Designing a Minibinder for a Sporulation Protein

The target is a sporulation protein from Eubacteriales, possibly a single domain of it. Its binding site consists of a strand and neighbouring loops, and the binder is a 94-residue minibinder. All structures and binding outcomes described here are computed, with none measured.

Target sequence: MEKISDMIPLPGDILAGAPILTVVGHRELFLENYKNIIEYTGDTIRIQTKTGRIHIEGKALNINYYTEDIMKITGTVYQISYGNPKP

Starting binder sequence: STVELDKSIVKKAHAIAEKALELVEESNLSEEEKEEVREKVIAIFNAFLRMAVKSRDIGEAFYNEAKKILEDVKDEELVEKILEKAKDMIKLLQ

Backbone model:
């Protein structure tokens, strides 16, 4: 069961409001604890979170709903980066 | 200009889209037709998010896009009900 704790975000991350991004292959993403959608096109999705911005680059990107609290992103994902390029 | 789209608005739009999907399931359409209309409802939800992140003043443009997405759907009553949900989404930005 220690392997589950290494793969699943710890409760402390949830309590601090950190984003939780689950990546399934290169076609599905599940994101919790986001604050705002900054940019949404077929090639680019940018999301503001408490700890920084999540940048998703790809093709035919769509935001689908999975639950009210979890954003599901589908499409072909080329790159995921975590960054806050501006103060 | 992009305008950031708050999670609270996304959640409310998501709930409205779920209601539209329920209307599709309750319709008298065949399963093949329901599948096609479900995809159109999802497209309307996505169009809302894409437009709303750019501007809060999207009502006419978004409503016309929703009508265009649904133009091939022959169940006029269902189309009217889904377009009512599109109007509900527009109200989230007011």
């Amino acid at each position: 069961m220690e392997k589950i704790s290494d793969m699943i975000p710890l409760p402390g991350d949830i309590l601090a409001g950190a984003p939780i991004l689950t990546v399934v292959g290169h076609r599905e993403l599940f994101l919790e604890n986001y604050k705002n959608i900054i940019e949404y096109t077929g090639d680019t999705i940018r999301i503001q979170t408490k700890t920084g911005r999540i940048h998703i680059e790809g093709k035919a990107l769509n935001i689908n709903y999975y639950t009210e609290d979890i954003m599901k992103i589908t499409g072909t994902v080329y790159q995921i980066s975590y960054g806050n390029p501006k103060p | 200009s992009t305008v950031e789209l708050d999670k609270s608005i996304v959640k409310k739009a998501h709930a409205i889209a779920e209601k539209a999907l329920e209307l599709v399931e309750e319709s008298n359409l065949s399963e093949e037709e329901k599948e096609e209309v479900r995809e159109k409802v999802i497209a309307i939800f996505n169009a809302f998010l894409r437009m709303a992140v750019k501007s809060r003043d999207i009502g006419e443009a978004f409503y016309n896009e929703a009508k265009k997405i649904l133009e091939d759907v022959k169940d006029e009553e269902l189309v009217e009900k889904i377009l009512e949900k599109a109007k509900d989404m527009i109200k989230l930005l007011q």

The target's strand runs from Lys35 to Tyr40, and the site's main loop from Leu61 to Asp69. The binder meets them with its opening loop and first two helices. Each variant is made from the best design so far and compared with it.

What happens with valine in place of Ile42 and phenylalanine in place of Asn46, both in the binder's second helix? Ile42 grazes the target's Asn64 and Tyr65, while Asn46 hydrogen bonds to its Tyr40 and the backbone of Ile63.

Result: This is a predicted loss, and the starting design stays. The variant cannot be placed reliably on the target, so contacts offer no explanation.

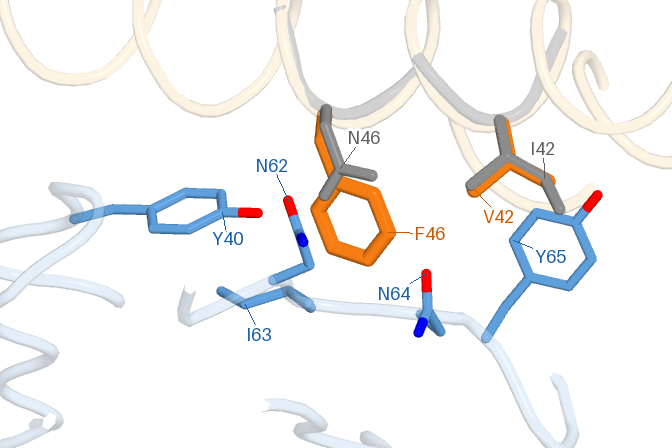
Phenylalanine in place of Asn46 and valine in place of Ile42 are overlaid on the earlier pose, with old side chains gray, new ones orange and target residues, including Tyr40 and Tyr65, blue. These views use one predicted model apiece and draw its polar contacts as dashes; only those that persist from model to model count as bonds in the text.

How does the binder fare with lysine in place of Leu5 and glutamine in place of Ile42? Leu5, in the opening loop, rests against target Ile37 and shares a backbone hydrogen bond with it. Ile42 lies at the edge of target Tyr65.

Result: The variant is inferior by the score and is dropped. Its binding position is uncertain. Both substitutions make hydrophobic side chains polar, which may cost packing, but neither can be singled out.

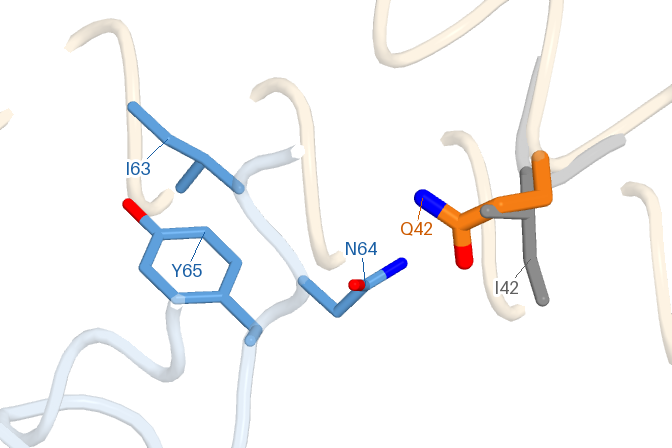
Glutamine in place of Ile42 is shown with target Ile63, Asn64 and Tyr65.

What about alanine in place of Glu4 and threonine in place of Val53? Glu4, in the opening loop, touches target Asn36, and Val53, in the second helix, meets target Ile37 and Ile38.

Result: The prediction is essentially unchanged, so the starting design remains. Ala4 still touches Asn36, and Thr53 retains Ile37 but not Ile38. Threonine's resemblance to valine in shape may explain the tolerance.

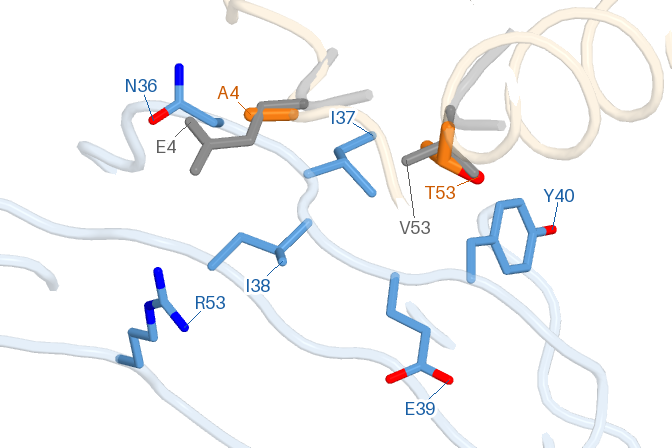
Threonine in place of Val53 and alanine in place of Glu4 appear with target Asn36 through Tyr40.

What follows from leucine in place of Arg50 and glycine in place of Val53? Arg50, in the second helix, lies against target Tyr40 and hydrogen bonds to target Asn62 and the Leu61 backbone. Val53 covers the strand's isoleucines.

Result: A predicted loss rules out the pair. No dependable pose emerges, so lost hydrogen bonds and a helix loosened by glycine are only possible causes.

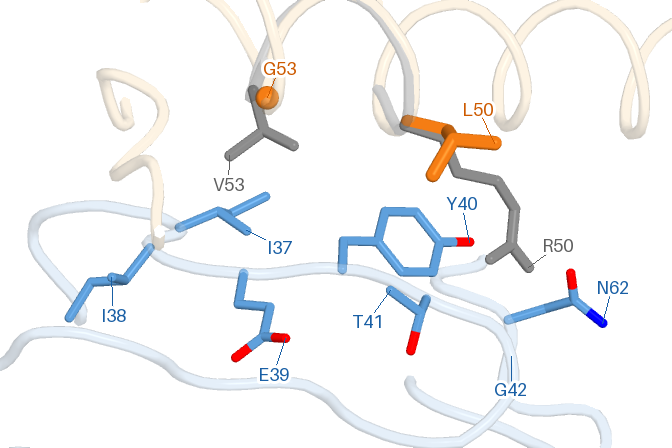
Leucine in place of Arg50 and glycine in place of Val53 are overlaid on the earlier pose, beside target Ile37, Tyr40 and Asn62.

What does aspartate in place of Glu18 do? Glu18, in the first helix, leans on target Tyr65, and the substitution shortens it by one carbon while keeping its charge.

Result: The predicted gain is large, and this becomes the best design so far. Asp18 keeps the Tyr65 contact and adds a hydrogen bond, probably because the shorter chain positions its carboxylate well. The gain comes despite the like charge of nearby target Glu68, the loss of binder Asn46's hydrogen bonds, and binder Val10 leaving target Ile37.

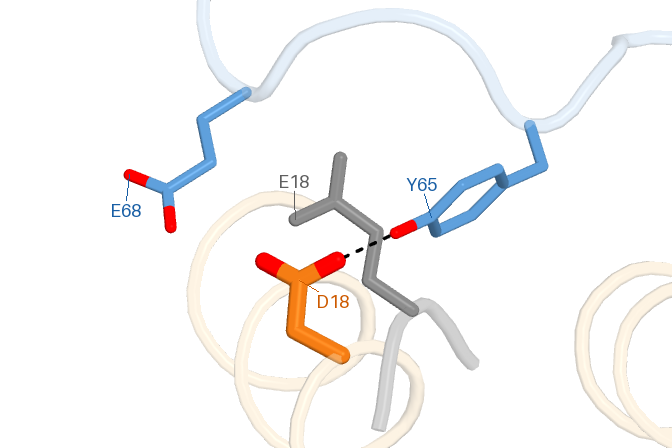
Aspartate in place of Glu18 is shown with target Tyr65 and Glu68.

How does the opening loop respond to alanine in place of Glu4 and proline in place of Asp6? Glu4 touches target Asn36 and now forms a salt bridge with target Lys86, while Asp6 hydrogen bonds to Asn36.

Result: The variant is superior by the score, and both substitutions carry forward. Ala4 stays against Asn36, and Pro6 only brushes target Lys35 and Asn36. These contacts do not explain the gain. Proline may stiffen the loop, but its effect is not isolated.

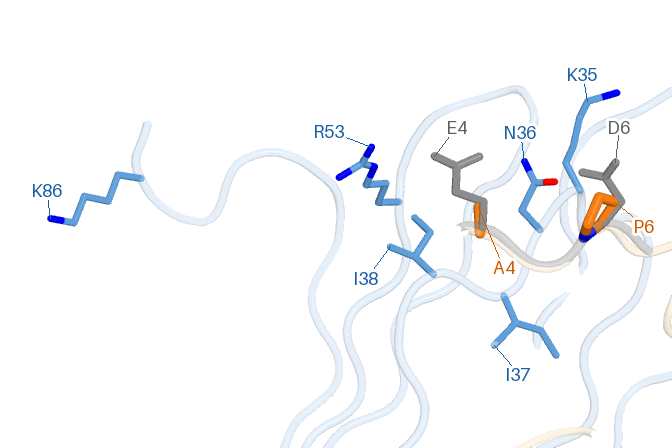
Alanine in place of Glu4 and proline in place of Asp6 appear with target Lys35, Asn36 and Lys86.

What comes of asparagine in place of Thr2 and isoleucine in place of Ala17? Thr2, in the opening loop, scarcely reaches target Ile38, and Ala17, in the first helix, touches target Tyr65.

Result: A predicted gain makes this the best design so far. Asn2 hydrogen bonds to the Ile38 backbone, and Ile17 sets a larger hydrophobic side chain against Tyr65. Either or both could be responsible.

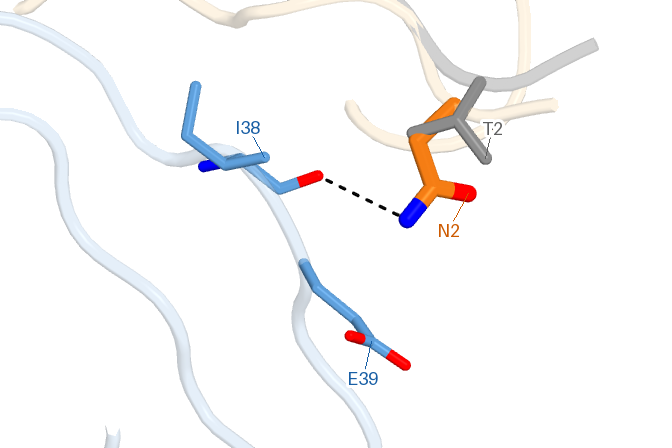
Asparagine in place of Thr2 is shown with target Ile38 and Glu39.

What is the effect of methionine in place of Phe45? This ring in the second helix sits against target Tyr65.

Result: The variant is far inferior by the score, so Phe45 stays. Met45 finds no lasting contact, and others disappear, including binder Leu5's packing with target Ile37, although binder Asn46 regains its bond to target Tyr40. A rigid aromatic ring probably supports the tyrosine better than a flexible chain.

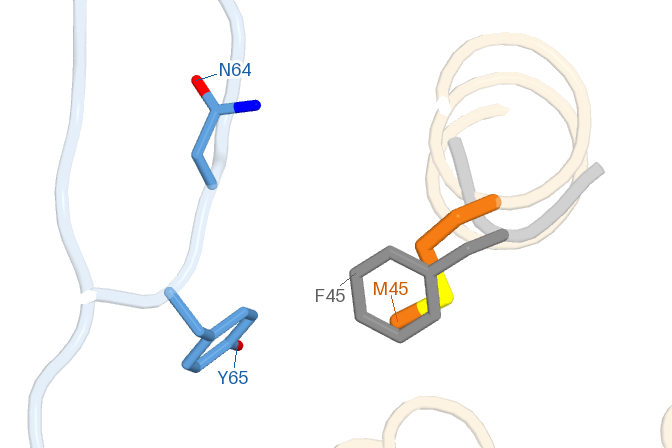
Methionine in place of Phe45 is shown with target Asn64 and Tyr65.

What happens with leucine in place of Asp18 and isoleucine in place of Phe45? Both old residues engage target Tyr65, one by hydrogen bonding and the other by packing.

Result: There is a large predicted loss, and neither is kept. Leu18 has no stable contact, and Ile45 meets target Tyr66 instead. A poorer fit around Tyr65 is the likely cause, though each substitution's share is unknown.

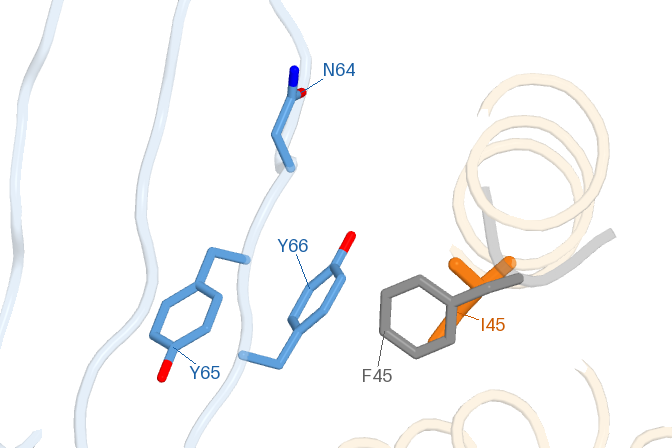
Isoleucine in place of Phe45 appears with target Asn64, Tyr65 and Tyr66.

How does phenylalanine in place of His14 compare? From the first helix, His14 lies along target Tyr65 through Glu68 and hydrogen bonds to the Tyr66 backbone.

Result: His14 stays, since the predicted loss is large. Phe14 touches only Tyr65, while binder Ile17 loses its packing there and Asp18 its hydrogen bond. Contacts restored at binder Val10 and Asn46 do not compensate. Histidine's polar ring probably anchors the target loop in a way phenylalanine cannot.

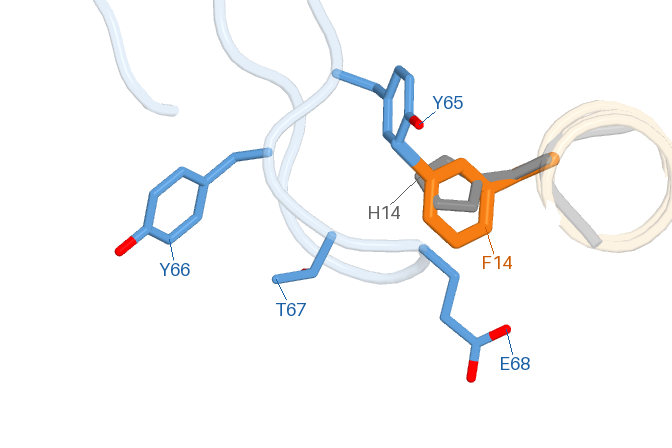
Phenylalanine in place of His14 is shown with target Tyr65 through Glu68.

What about valine in place of Lys7 and phenylalanine in place of Ile42? Lys7, in the first helix, touches the target's Tyr34, shares a backbone hydrogen bond with its Lys35 and forms a salt bridge with its Asp69. Ile42 now rests on target Tyr65.

Result: The pair is inferior by the score and is set aside. Val7 keeps the Tyr34 contact and backbone bond, and Phe42 still meets Tyr65. The missing salt bridge is a plausible cause, but the two effects cannot be separated.

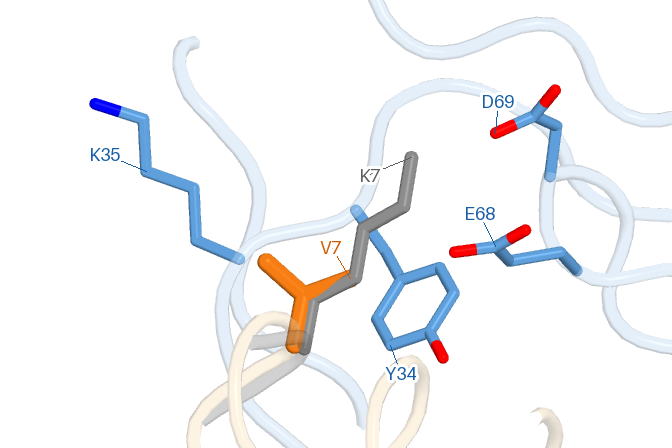
Valine in place of Lys7 appears with target Tyr34, Lys35, Glu68 and Asp69.

What does leucine in place of Lys7 do alone? This puts an uncharged side chain where lysine meets target Tyr34, Lys35 and Asp69.

Result: It brings a large predicted loss and is discarded. Leu7 preserves the Tyr34 contact and backbone bond but not the salt bridge, suggesting that the charge matters. The contacts leave unclear why the valine variant suffers less.

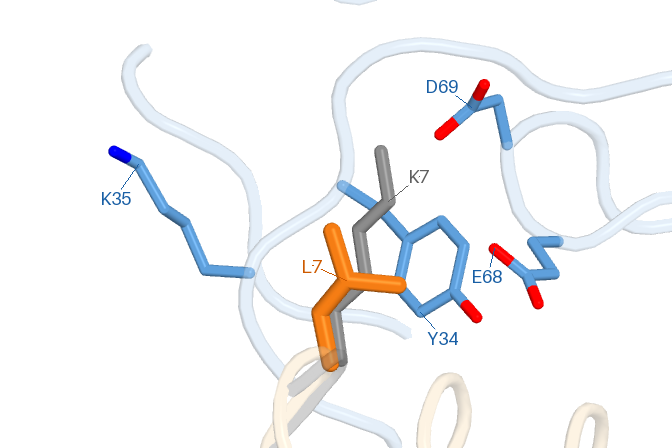
Leucine in place of Lys7 is shown with target Tyr34, Lys35, Glu68 and Asp69.

And what of arginine in place of Lys7? The side chain facing target Tyr34 and Asp69 becomes bulkier and remains positive.

Result: The two are about level by the score, so lysine stays. Arg7 keeps the Tyr34 contact, backbone bond and salt bridge, supporting the inference that this position needs a positive charge.

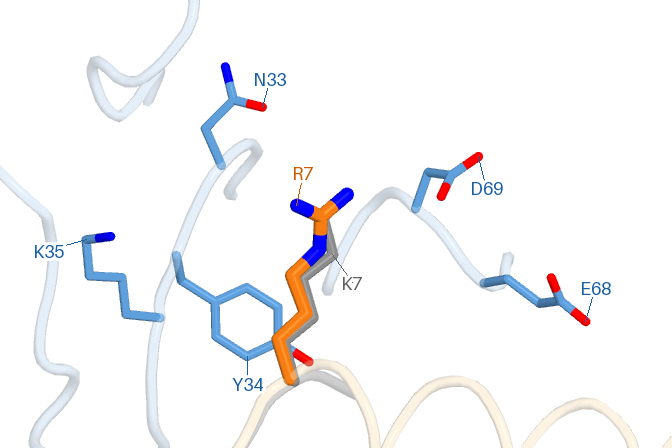
Arginine in place of Lys7 appears with target Tyr34, Lys35 and Asp69.

What follows from glutamate in place of Asp18? This returns the original residue to the altered binder, where aspartate hydrogen bonds to target Tyr65 near target Glu68.

Result: Glutamate is far inferior by the score, and Asp18 remains. Glu18 holds no consistent contact, and binder His14 loses its packing with target Tyr66. Since the charge is the same, side-chain length probably decides the matter.

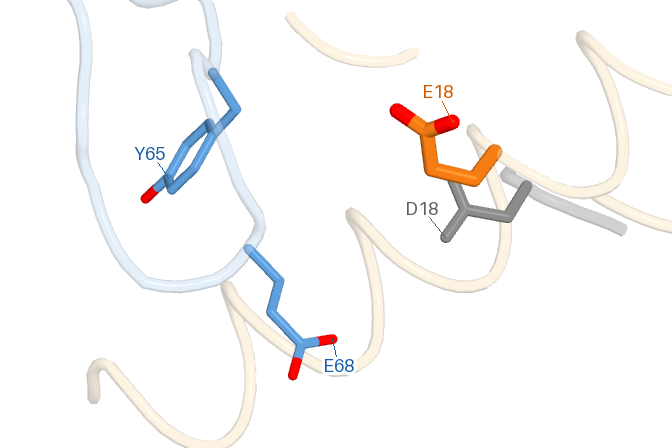
Glutamate in place of Asp18 is shown with target Tyr65 and Glu68.

How does serine in place of Ala4 fare? This opening-loop alanine touches target Asn36.

Result: With no real predicted change, alanine is retained. Ser4 hydrogen bonds to Asn36, but binder Asn2 loses its bond to the backbone of target Ile38, so the effects may cancel.

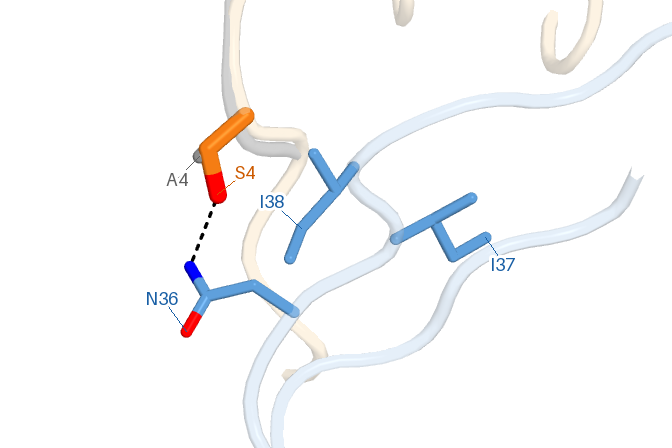
Serine in place of Ala4 appears with target Asn36, Ile37 and Ile38.

What happens with phenylalanine in place of Val53? In the best design so far, this second-helix valine sits against target Ile37 and Glu39.

Result: The outcome is a predicted loss, and valine stays. Phe53 keeps those contacts and reaches target Tyr40, but binder Asn2's bond to target Ile38 disappears. The bulky ring may disturb the fit along the strand.

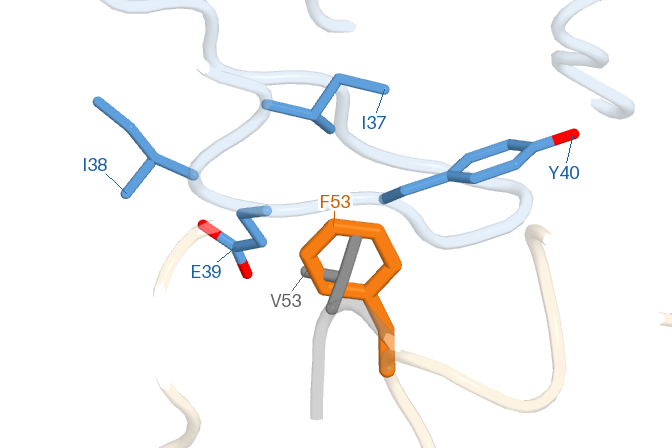
Phenylalanine in place of Val53 is shown with target Ile37 through Tyr40.

The best design overall carries asparagine in place of Thr2, alanine in place of Glu4, proline in place of Asp6, isoleucine in place of Ala17 and aspartate in place of Glu18. It is far superior to the start by the score, and its interface is predicted with confidence.

Final binder sequence: SNVALPKSIVKKAHAIIDKALELVEESNLSEEEKEEVREKVIAIFNAFLRMAVKSRDIGEAFYNEAKKILEDVKDEELVEKILEKAKDMIKLLQ

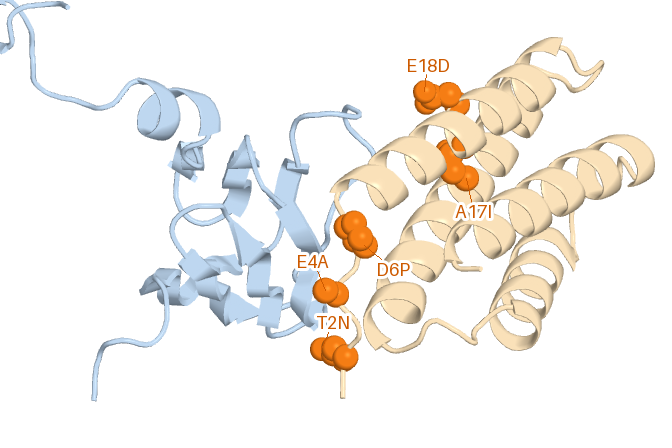
The whole final complex is shown with the target pale blue, the binder pale orange and side chains that differ from the start as orange spheres.

Against this target, the predictions favor a binder that surrounds Tyr65 of the target loop. That means an aromatic ring at binder position 45, a short hydrogen-bonding aspartate at 18, and a histidine at 14 that also bonds to the loop's backbone. Binder Ile17, Leu21 and Ile42 complete the hydrophobic surroundings. The predictions also favor lysine or arginine at binder position 7, joining binder Lys11 in pairing with target Asp69.

Along the target strand, the favored design bonds to the backbone through its Asn2, Leu5 and Lys7, while its Leu49 and Arg50 cover target Tyr40. Alanine or serine suits binder position 4, and a compact branched side chain suits 53. The substitutions to avoid, by these predictions, are those that remove the charge at 7, lengthen the acid at 18, replace the polar ring at 14 with a nonpolar one, give up the aromatic ring at 45 or crowd position 53.